# Nanobody mutations against ribonuclease VapC

The target was ribonuclease VapC from Actinomycetes.

Target sequence: MTLTYVVDCSLVIDVLSVRDGDEMLRQRLSAPRTLHAPHHLDVEVASTVRGLAAGKKITEHRGEQMLADYARLRITRHPVWPYHPRMWELRHNLGAYDAAYIALAEALGCDLLTGDTKLKNAAGHRATVIVTR

Starting nanobody, numbered sequentially along the chain: QVQLQESGGGLVQAGGSLRLSCAASGSTRFIIYMGWYRQAPGKEREFVAGIDIGDRTYYADSVKGRFTISRDNDTVYLQMNSLKPEDTAVYYCAAVGVFVFDDGGDFDYWGQGTQVTVSS

Computed backbone of the complex, before any changes:
């Protein structure tokens, strides 16, 4: 059994926001996981952390920590250009950044995990979107 | 921090039934999988049943058709029917978080275990 998902920026930010001071036990499980994202996840994360610090929602030190933690997450990145035709079909319902996540989830045949309910409510696609609460 | 609390273990005669529960608390929104594992004396811990965030279920061959896993929010249940003496073990609940760090840090959580004893 393999747990396979596409993950987006909102989920990553939500996870990194609560990691502070948390020490995870190292144990092997029989439930391997494989996470995927378009390459632009990296830019979205950096942009979001920058905005949180600029808006005083987090300290500058906390922003640095979040980006360092992000660099250690195991996520398989995908180039976006192969999905341009599908993103174009979705253009009336989704912005390009979100459309790339949806197109990737469709192509991989796996669920998209997000922290953003707006993404779940988008119409015109065939991906299963799960909002983490 | 996620905490897992198992309950429902006990002593039962062969052919009987038990229902195990595992309640998760804390930062549970990032859990993508919960499962049951068991360890009999002198044996390695083995997979029993699991359920993922999309409600897909998974079973070890030795329990298929006898055990049923289900989920209600942050609580996972294992209905164990037609129990056999070889099902005797400590049953552990485990939860898996969405992300794995490349330096080996995992979001994996374990309960303390509950004893199931099946007598002849």
């Amino acid at each position: 059994m393999t747990l396979t998902y596409v993950v987006d920026c909102s989920l990553v930010i939500d996870v990194l926001s609560v990691r502070d001071g948390d020490e995870m036990l190292r144990q092997r499980l029989s439930a391997p996981r494989t996470l995927h994202a378009p390459h632009h996840l990296d830019v979205e994360v950096a942009s979001t952390v920058r905005g949180l610090a600029a808006g005083k929602k987090i300290t500058e030190h906390r922003g640095e920590q979040m980006l360092a933690d992000y660099a250690r997450l195991r996520i398989t990145r995908h180039p976006v250009w192969p999905y341009h035709p599908r993103m174009w079909e979705l253009r009336h319902n989704l912005g390009a950044y979100d459309a790339a996540y949806i197109a990737l989830a469709e192509a991989l045949g796996c669920d998209l995990l997000t922290g953003d309910t707006k993404l779940k409510n988008a119409a015109g696609h065939r991906a299963t979107v799960i909002v983490t609460r | 921090q996620v905490q897992l609390q198992e309950s429902g273990g006990g002593l039962v005669q062969a052919g009987g039934s038990l229902r195990l529960s595992c309640a998760a608390s804390g930062s549970t929104r990032f859990i993508i999988y919960m499962g049951w594992y068991r360890q009999a004396p002198g044996k390695e811990r083995e997979f029993v049943a699991g359920i993922d965030i999309g409600d897909r279920t998974y079973y070890a061959d030795s329990v298929k058709g006898r055990f049923t896993i289900s989920r209600d929010n942050d609580t996972v249940y294992l209905q164990m029917n037609s129990l056999k003496p070889e099902d005797t073990a400590v049953y552990y609940c485990a939860a898996v978080g969405v992300f794995v760090f490349d330096d080996g840090g995992d979001f994996d959580y374990w309960g303390q275990g509950t004893q199931v004893t099946v007598s002849s």

All structures and effects below were computed, and none was confirmed by experiment.

## F99Y

The starting nanobody served as the first baseline. Its CDR3 residue Phe99 sat among the target's Val7, Leu11, Val12, Val15, Leu35, Leu73 and Ile75. Mutation to tyrosine was predicted to weaken binding. Tyr99 kept only Val15, probably because this hydrophobic pocket had neither room nor a partner for a hydroxyl.

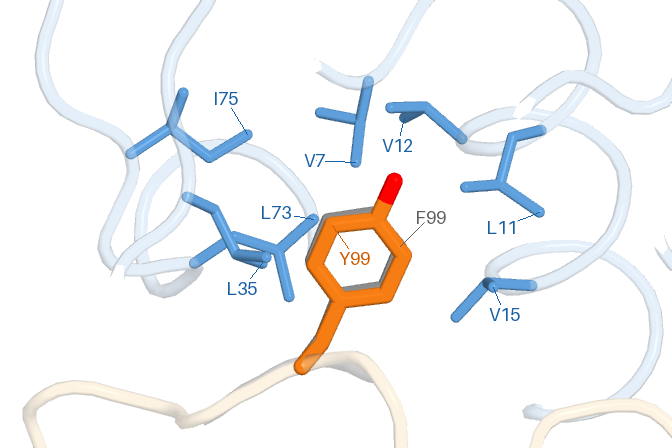
F99Y near target Leu11, Val15, Leu35 and Leu73, with the old side chain gray, the new one orange and target residues blue. These views use one predicted model apiece and draw its polar contacts as dashes; the text goes by what most predictions agree on, which may be fewer bonds.

## Y33R

Tyr33 in CDR1 rested on the target's Met1, Leu3 and Ala31. Arginine here was expected to hurt. It retained Met1 and Leu3 but lost Ala31, and its charge may have suited this nonpolar patch poorly.

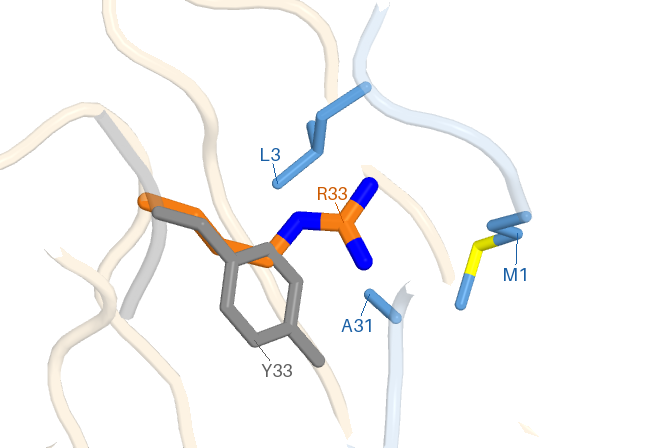
Y33R beside target Met1, Leu3 and Ala31.

## F101D

In CDR3, Phe101 lay against the target's Arg19, Asp69, Arg72 and Leu73. Replacing it with aspartate was predicted to weaken binding. Only a backbone hydrogen bond to target Arg74 was seen afterwards, suggesting that the ring's broad surface mattered more than a negative charge near the arginines.

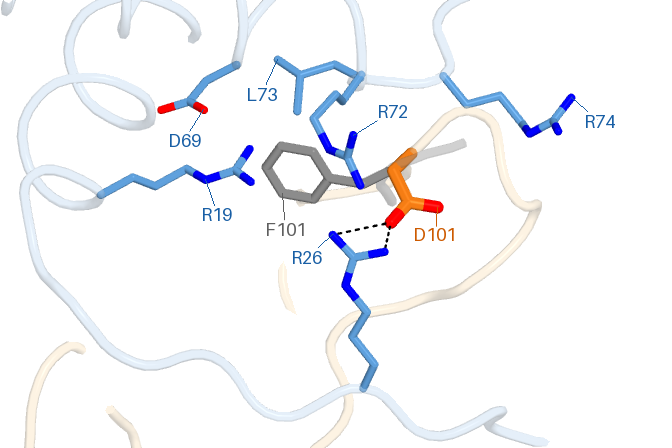
F101D with target Arg19, Asp69, Arg72, Leu73 and Arg74.

## G54L

Gly54 in CDR2 only grazed the target's Asp111 and Ile130. The leucine variant was expected to hurt binding. Leu54 settled against Ile130, but neighboring Ile53 lost target Tyr5 and Leu113, and the binder's Phe30 lost Leu11. The added bulk may have displaced the loops.

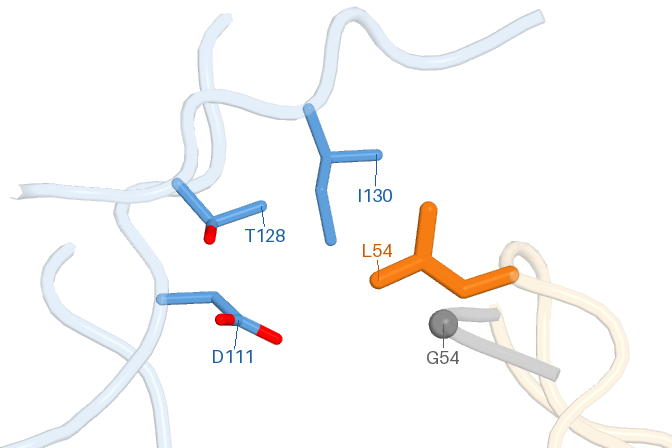
G54L near target Asp111, Thr128 and Ile130.

## R29L/G104F

Arg29 in CDR1 touched the target's Arg133, while Gly104 in CDR3 had no consistent partner. Together, the mutations were predicted to weaken binding. Leu29 stayed against Arg133, and Phe104 reached target Asp22 and Arg72. These contacts did not explain the decline, and neither mutation could be singled out.

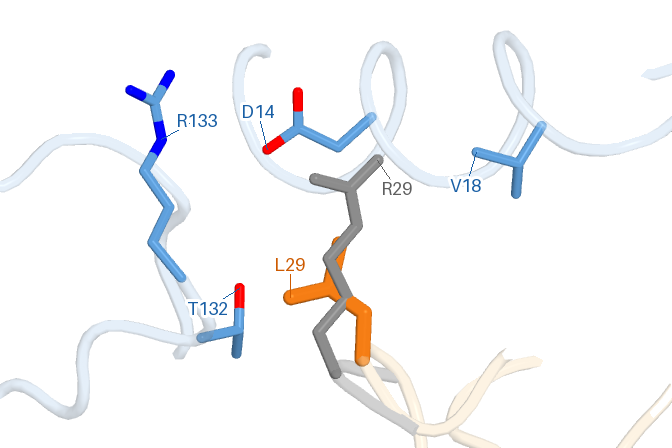
R29L with target Asp14, Val18, Thr132 and Arg133.

## F30L

The CDR1 residue Phe30 covered the target's Leu11, Asp14, Val15 and Val18. Leucine in its place was expected to hurt. It held only Val15 and Val18, and the binder's Val96 and Val98 lost target Leu29 and Leu35, respectively. The smaller side chain apparently spanned too little of this helical surface.

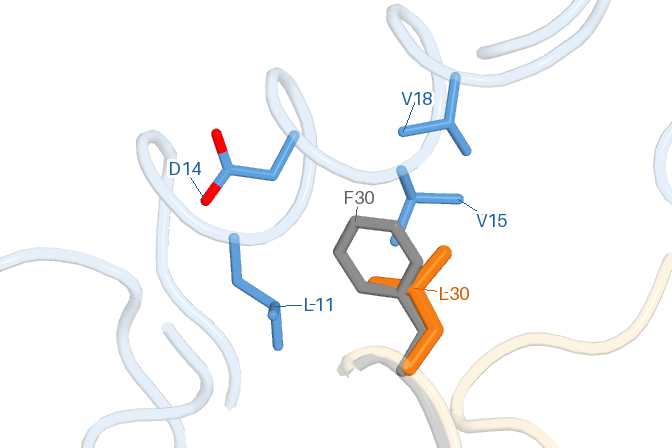
F30L against target Leu11, Asp14, Val15 and Val18.

## I53T

Ile53 in CDR2 contacted Tyr5, Leu113 and Ile130 on the target's strands. A change to threonine was predicted to weaken binding. Only Ile130 remained in contact, consistent with a shorter, more polar residue fitting this hydrophobic surface less well.

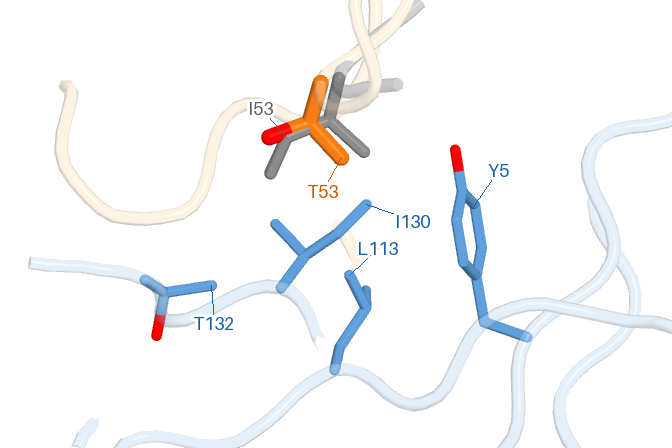
I53T near target Tyr5, Leu113 and Ile130.

## F99D/G105D

Phe99 filled the hydrophobic pocket, and Gly105, also in CDR3, lay at the edge of target Arg26. Making both aspartate was predicted to weaken binding greatly. The variant could not be placed reliably on the target. Burying a charge in the pocket was a plausible cause, although G105D may have contributed.

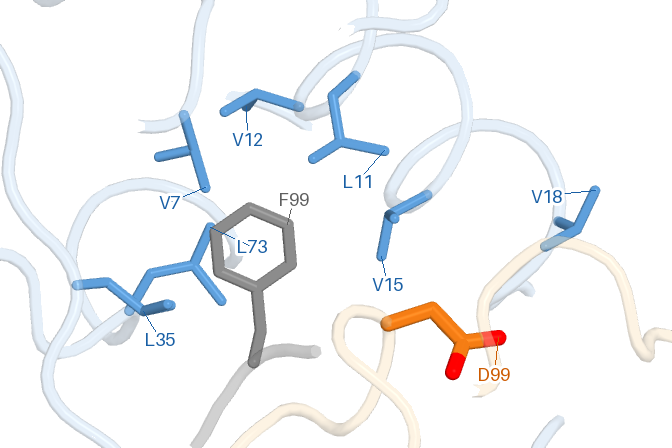
F99D, with the variant laid onto the baseline's pose, near target Leu11, Val15, Leu35 and Leu73.

## Y33L/Y58D

Tyr33 touched the target's Met1, Leu3 and Ala31, and Tyr58 in CDR2 also met Met1. This pair was predicted to leave binding essentially unchanged, and the baseline was retained. Leu33 kept Met1 and Leu3, while Asp58 stayed against Met1 and hydrogen-bonded to its backbone. Both may have been tolerated, or their effects may have cancelled.

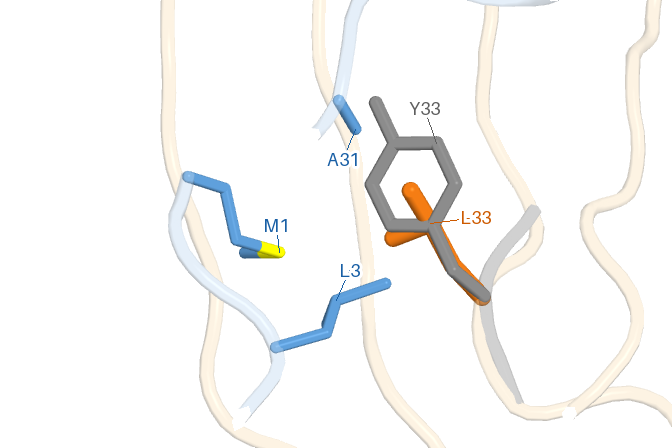
Y33L beside target Met1, Leu3 and Ala31.

## F30L/Y33V

This variant altered both Phe30, on the target helix around Val15, and Tyr33, on target Met1, Leu3 and Ala31. It was expected to hurt. Leu30 retained only Val15, and Val33 only Leu3. Lost hydrophobic coverage was the likely reason, though F30L alone had already been unfavorable.

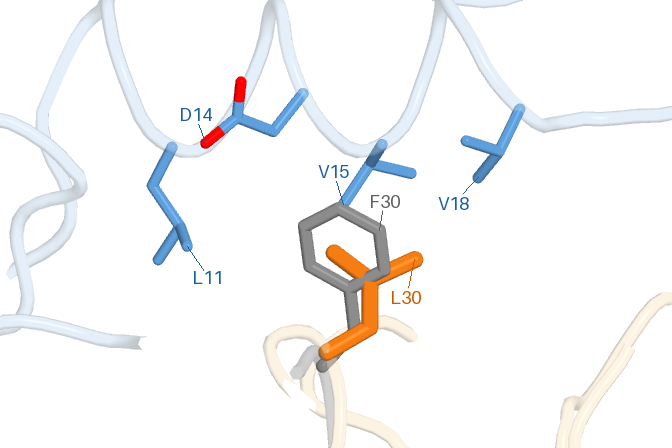
F30L with target Leu11, Asp14, Val15 and Val18.

## F30A/I32P

Phe30 lay on the same helix, and its CDR1 neighbor Ile32 touched the target's Leu3, Tyr5 and Arg33. Alanine and proline at these positions were predicted to weaken binding. Ala30 scarcely reached Val15, and Pro32 kept only Tyr5. Both gave up contact surface, and proline may also have constrained the loop.

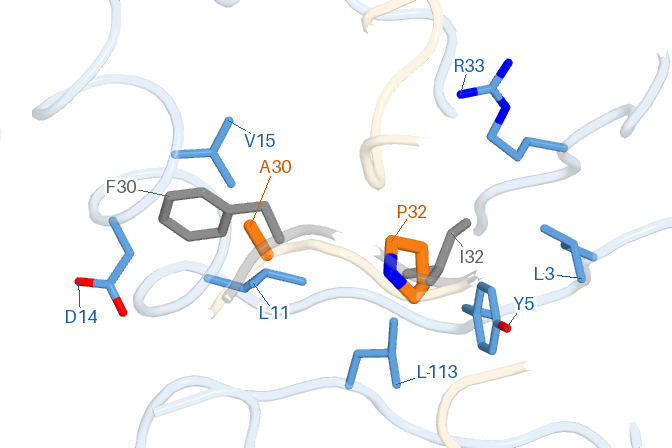
F30A/I32P near target Leu3, Tyr5, Leu11, Val15 and Arg33.

## F30Y/F107L

Phe30 covered target Leu11, Asp14, Val15 and Val18, whereas Phe107 in CDR3 only brushed target Arg19, Met24 and Arg33. The double mutation was expected to hurt. Tyr30 preserved the ring's contacts and added a hydrogen bond to the Asp14 backbone, while Leu107 remained peripheral. The binder's Ile53 lost target Leu113, but the contacts offered no clear explanation.

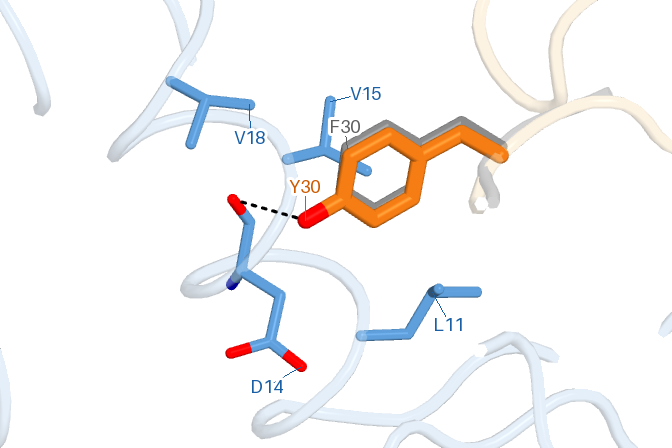
F30Y against target Leu11, Asp14, Val15 and Val18.

## D108G

Asp108 in CDR3 touched the target's Leu29 and formed a salt bridge with its Arg33. Mutation to glycine was predicted to strengthen binding, and this variant became the baseline. Gly108 itself made only glancing contact with the target loop around Gln27.

Elsewhere, the binder's Asp52 gained a hydrogen bond to target Tyr5, Tyr58 reached Leu3, and Val96 reached Ala31. Meanwhile, Ile32 lost Leu3 and Tyr5, and Ile53 lost Leu113. Removing the side chain may have let the nanobody settle differently, outweighing the lost salt bridge.

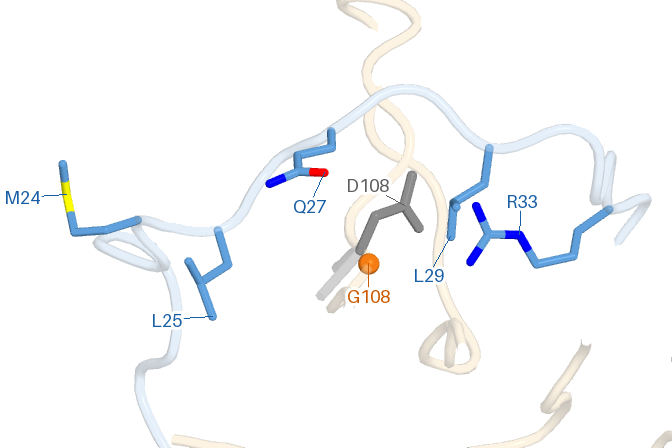
D108G near target Leu25, Gln27, Leu29 and Arg33.

## V100K

Val100 in CDR3 leaned on the target's Arg33 and made a backbone-to-backbone hydrogen bond with its Arg74. Relative to the D108G baseline, lysine was expected to hurt. The backbone bond survived, but the Arg33 contact disappeared and the new positive charge sat close to Arg74, where repulsion was likely.

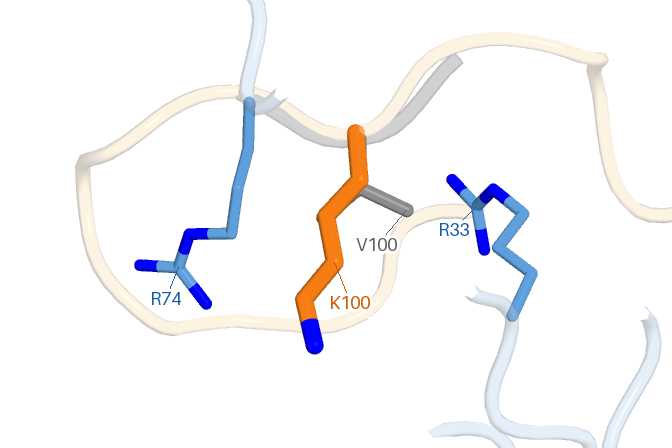
V100K with target Arg33 and Arg74.

## Y58K/G108D

In the baseline, Tyr58 contacted target Met1 and Leu3, and Gly108 skirted the loop around target Gln27. Introducing lysine and restoring aspartate was predicted to weaken binding. Lys58 kept only Met1. Asp108 regained its salt bridge with target Arg33 and hydrogen-bonded to the backbone of Arg28 and Leu29, but the binder's Phe47 lost Met1 and Val96 lost Ala31. The result agreed with the earlier preference for glycine, although Y58K could also have been responsible.

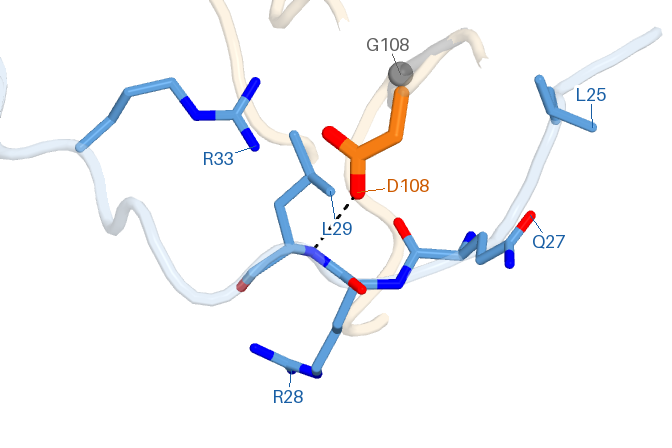
G108D near target Gln27, Arg28, Leu29 and Arg33.

## R29F/Y33L

The baseline's Arg29 touched target Arg133 and formed a salt bridge with Asp14, while Tyr33 rested on target Met1, Leu3 and Ala31. The two mutations were expected to help, and both were carried forward. Phe29 lay across Asp14, Val15 and Val18 as the binder's Phe30 withdrew from that helix. Leu33 held Met1 and Leu3, Ile32 recovered Leu3 and Tyr5, and Val98 regained target Leu35.

CDR1 appeared to have rearranged, with a different ring covering the helix and better hydrophobic contact nearby. Neither mutation was tested alone, so the credit belonged to the pair.

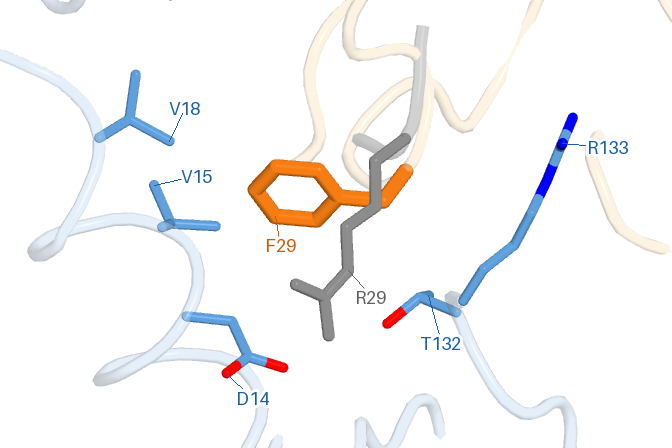
R29F with target Asp14, Val15, Val18 and Arg133.

## The resulting design

The best design, R29F/Y33L/D108G, was predicted to bind far more strongly than the starting nanobody, with moderate confidence in its modelled interface.

Final sequence: QVQLQESGGGLVQAGGSLRLSCAASGSTFFIILMGWYRQAPGKEREFVAGIDIGDRTYYADSVKGRFTISRDNDTVYLQMNSLKPEDTAVYYCAAVGVFVFDDGGDFGYWGQGTQVTVSS

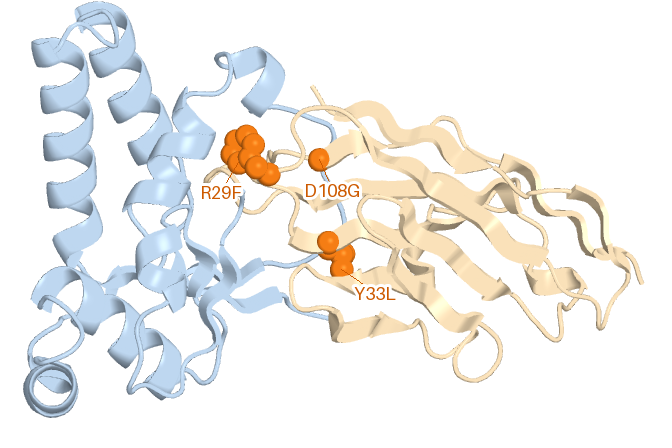
The whole final complex, with the target pale blue, the binder pale orange and side chains that differ from the start as orange spheres.

## What the predictions favored

The predictions favored a largely hydrophobic interface centered on the binder's Phe99, in the pocket lined by target Leu11, Val15, Leu35 and Leu73. They also favored Phe101 beside target Arg72 and Leu73, and a CDR1 phenylalanine over Val15 and Val18, supplied first by position 30 and finally by position 29. Nonpolar side chains at binder positions 32, 33 and 53 suited the surface formed by target Met1, Leu3, Tyr5 and Ile130. Backbone hydrogen bonds from the binder's Gly97, Val100 and Asp102 to target Arg33, Arg74 and Arg72, respectively, accompanied this packing.

Glycine was preferred to leucine at binder position 54 and to aspartate at 108. The changes to avoid were a hydroxyl or, probably, a charge at 99, aspartate at 101, threonine at 53, positive charge at 33 or 100, and shrinking the ring that covered the helix. Extra hydrogen bonds or salt bridges did not by themselves signal stronger predicted binding.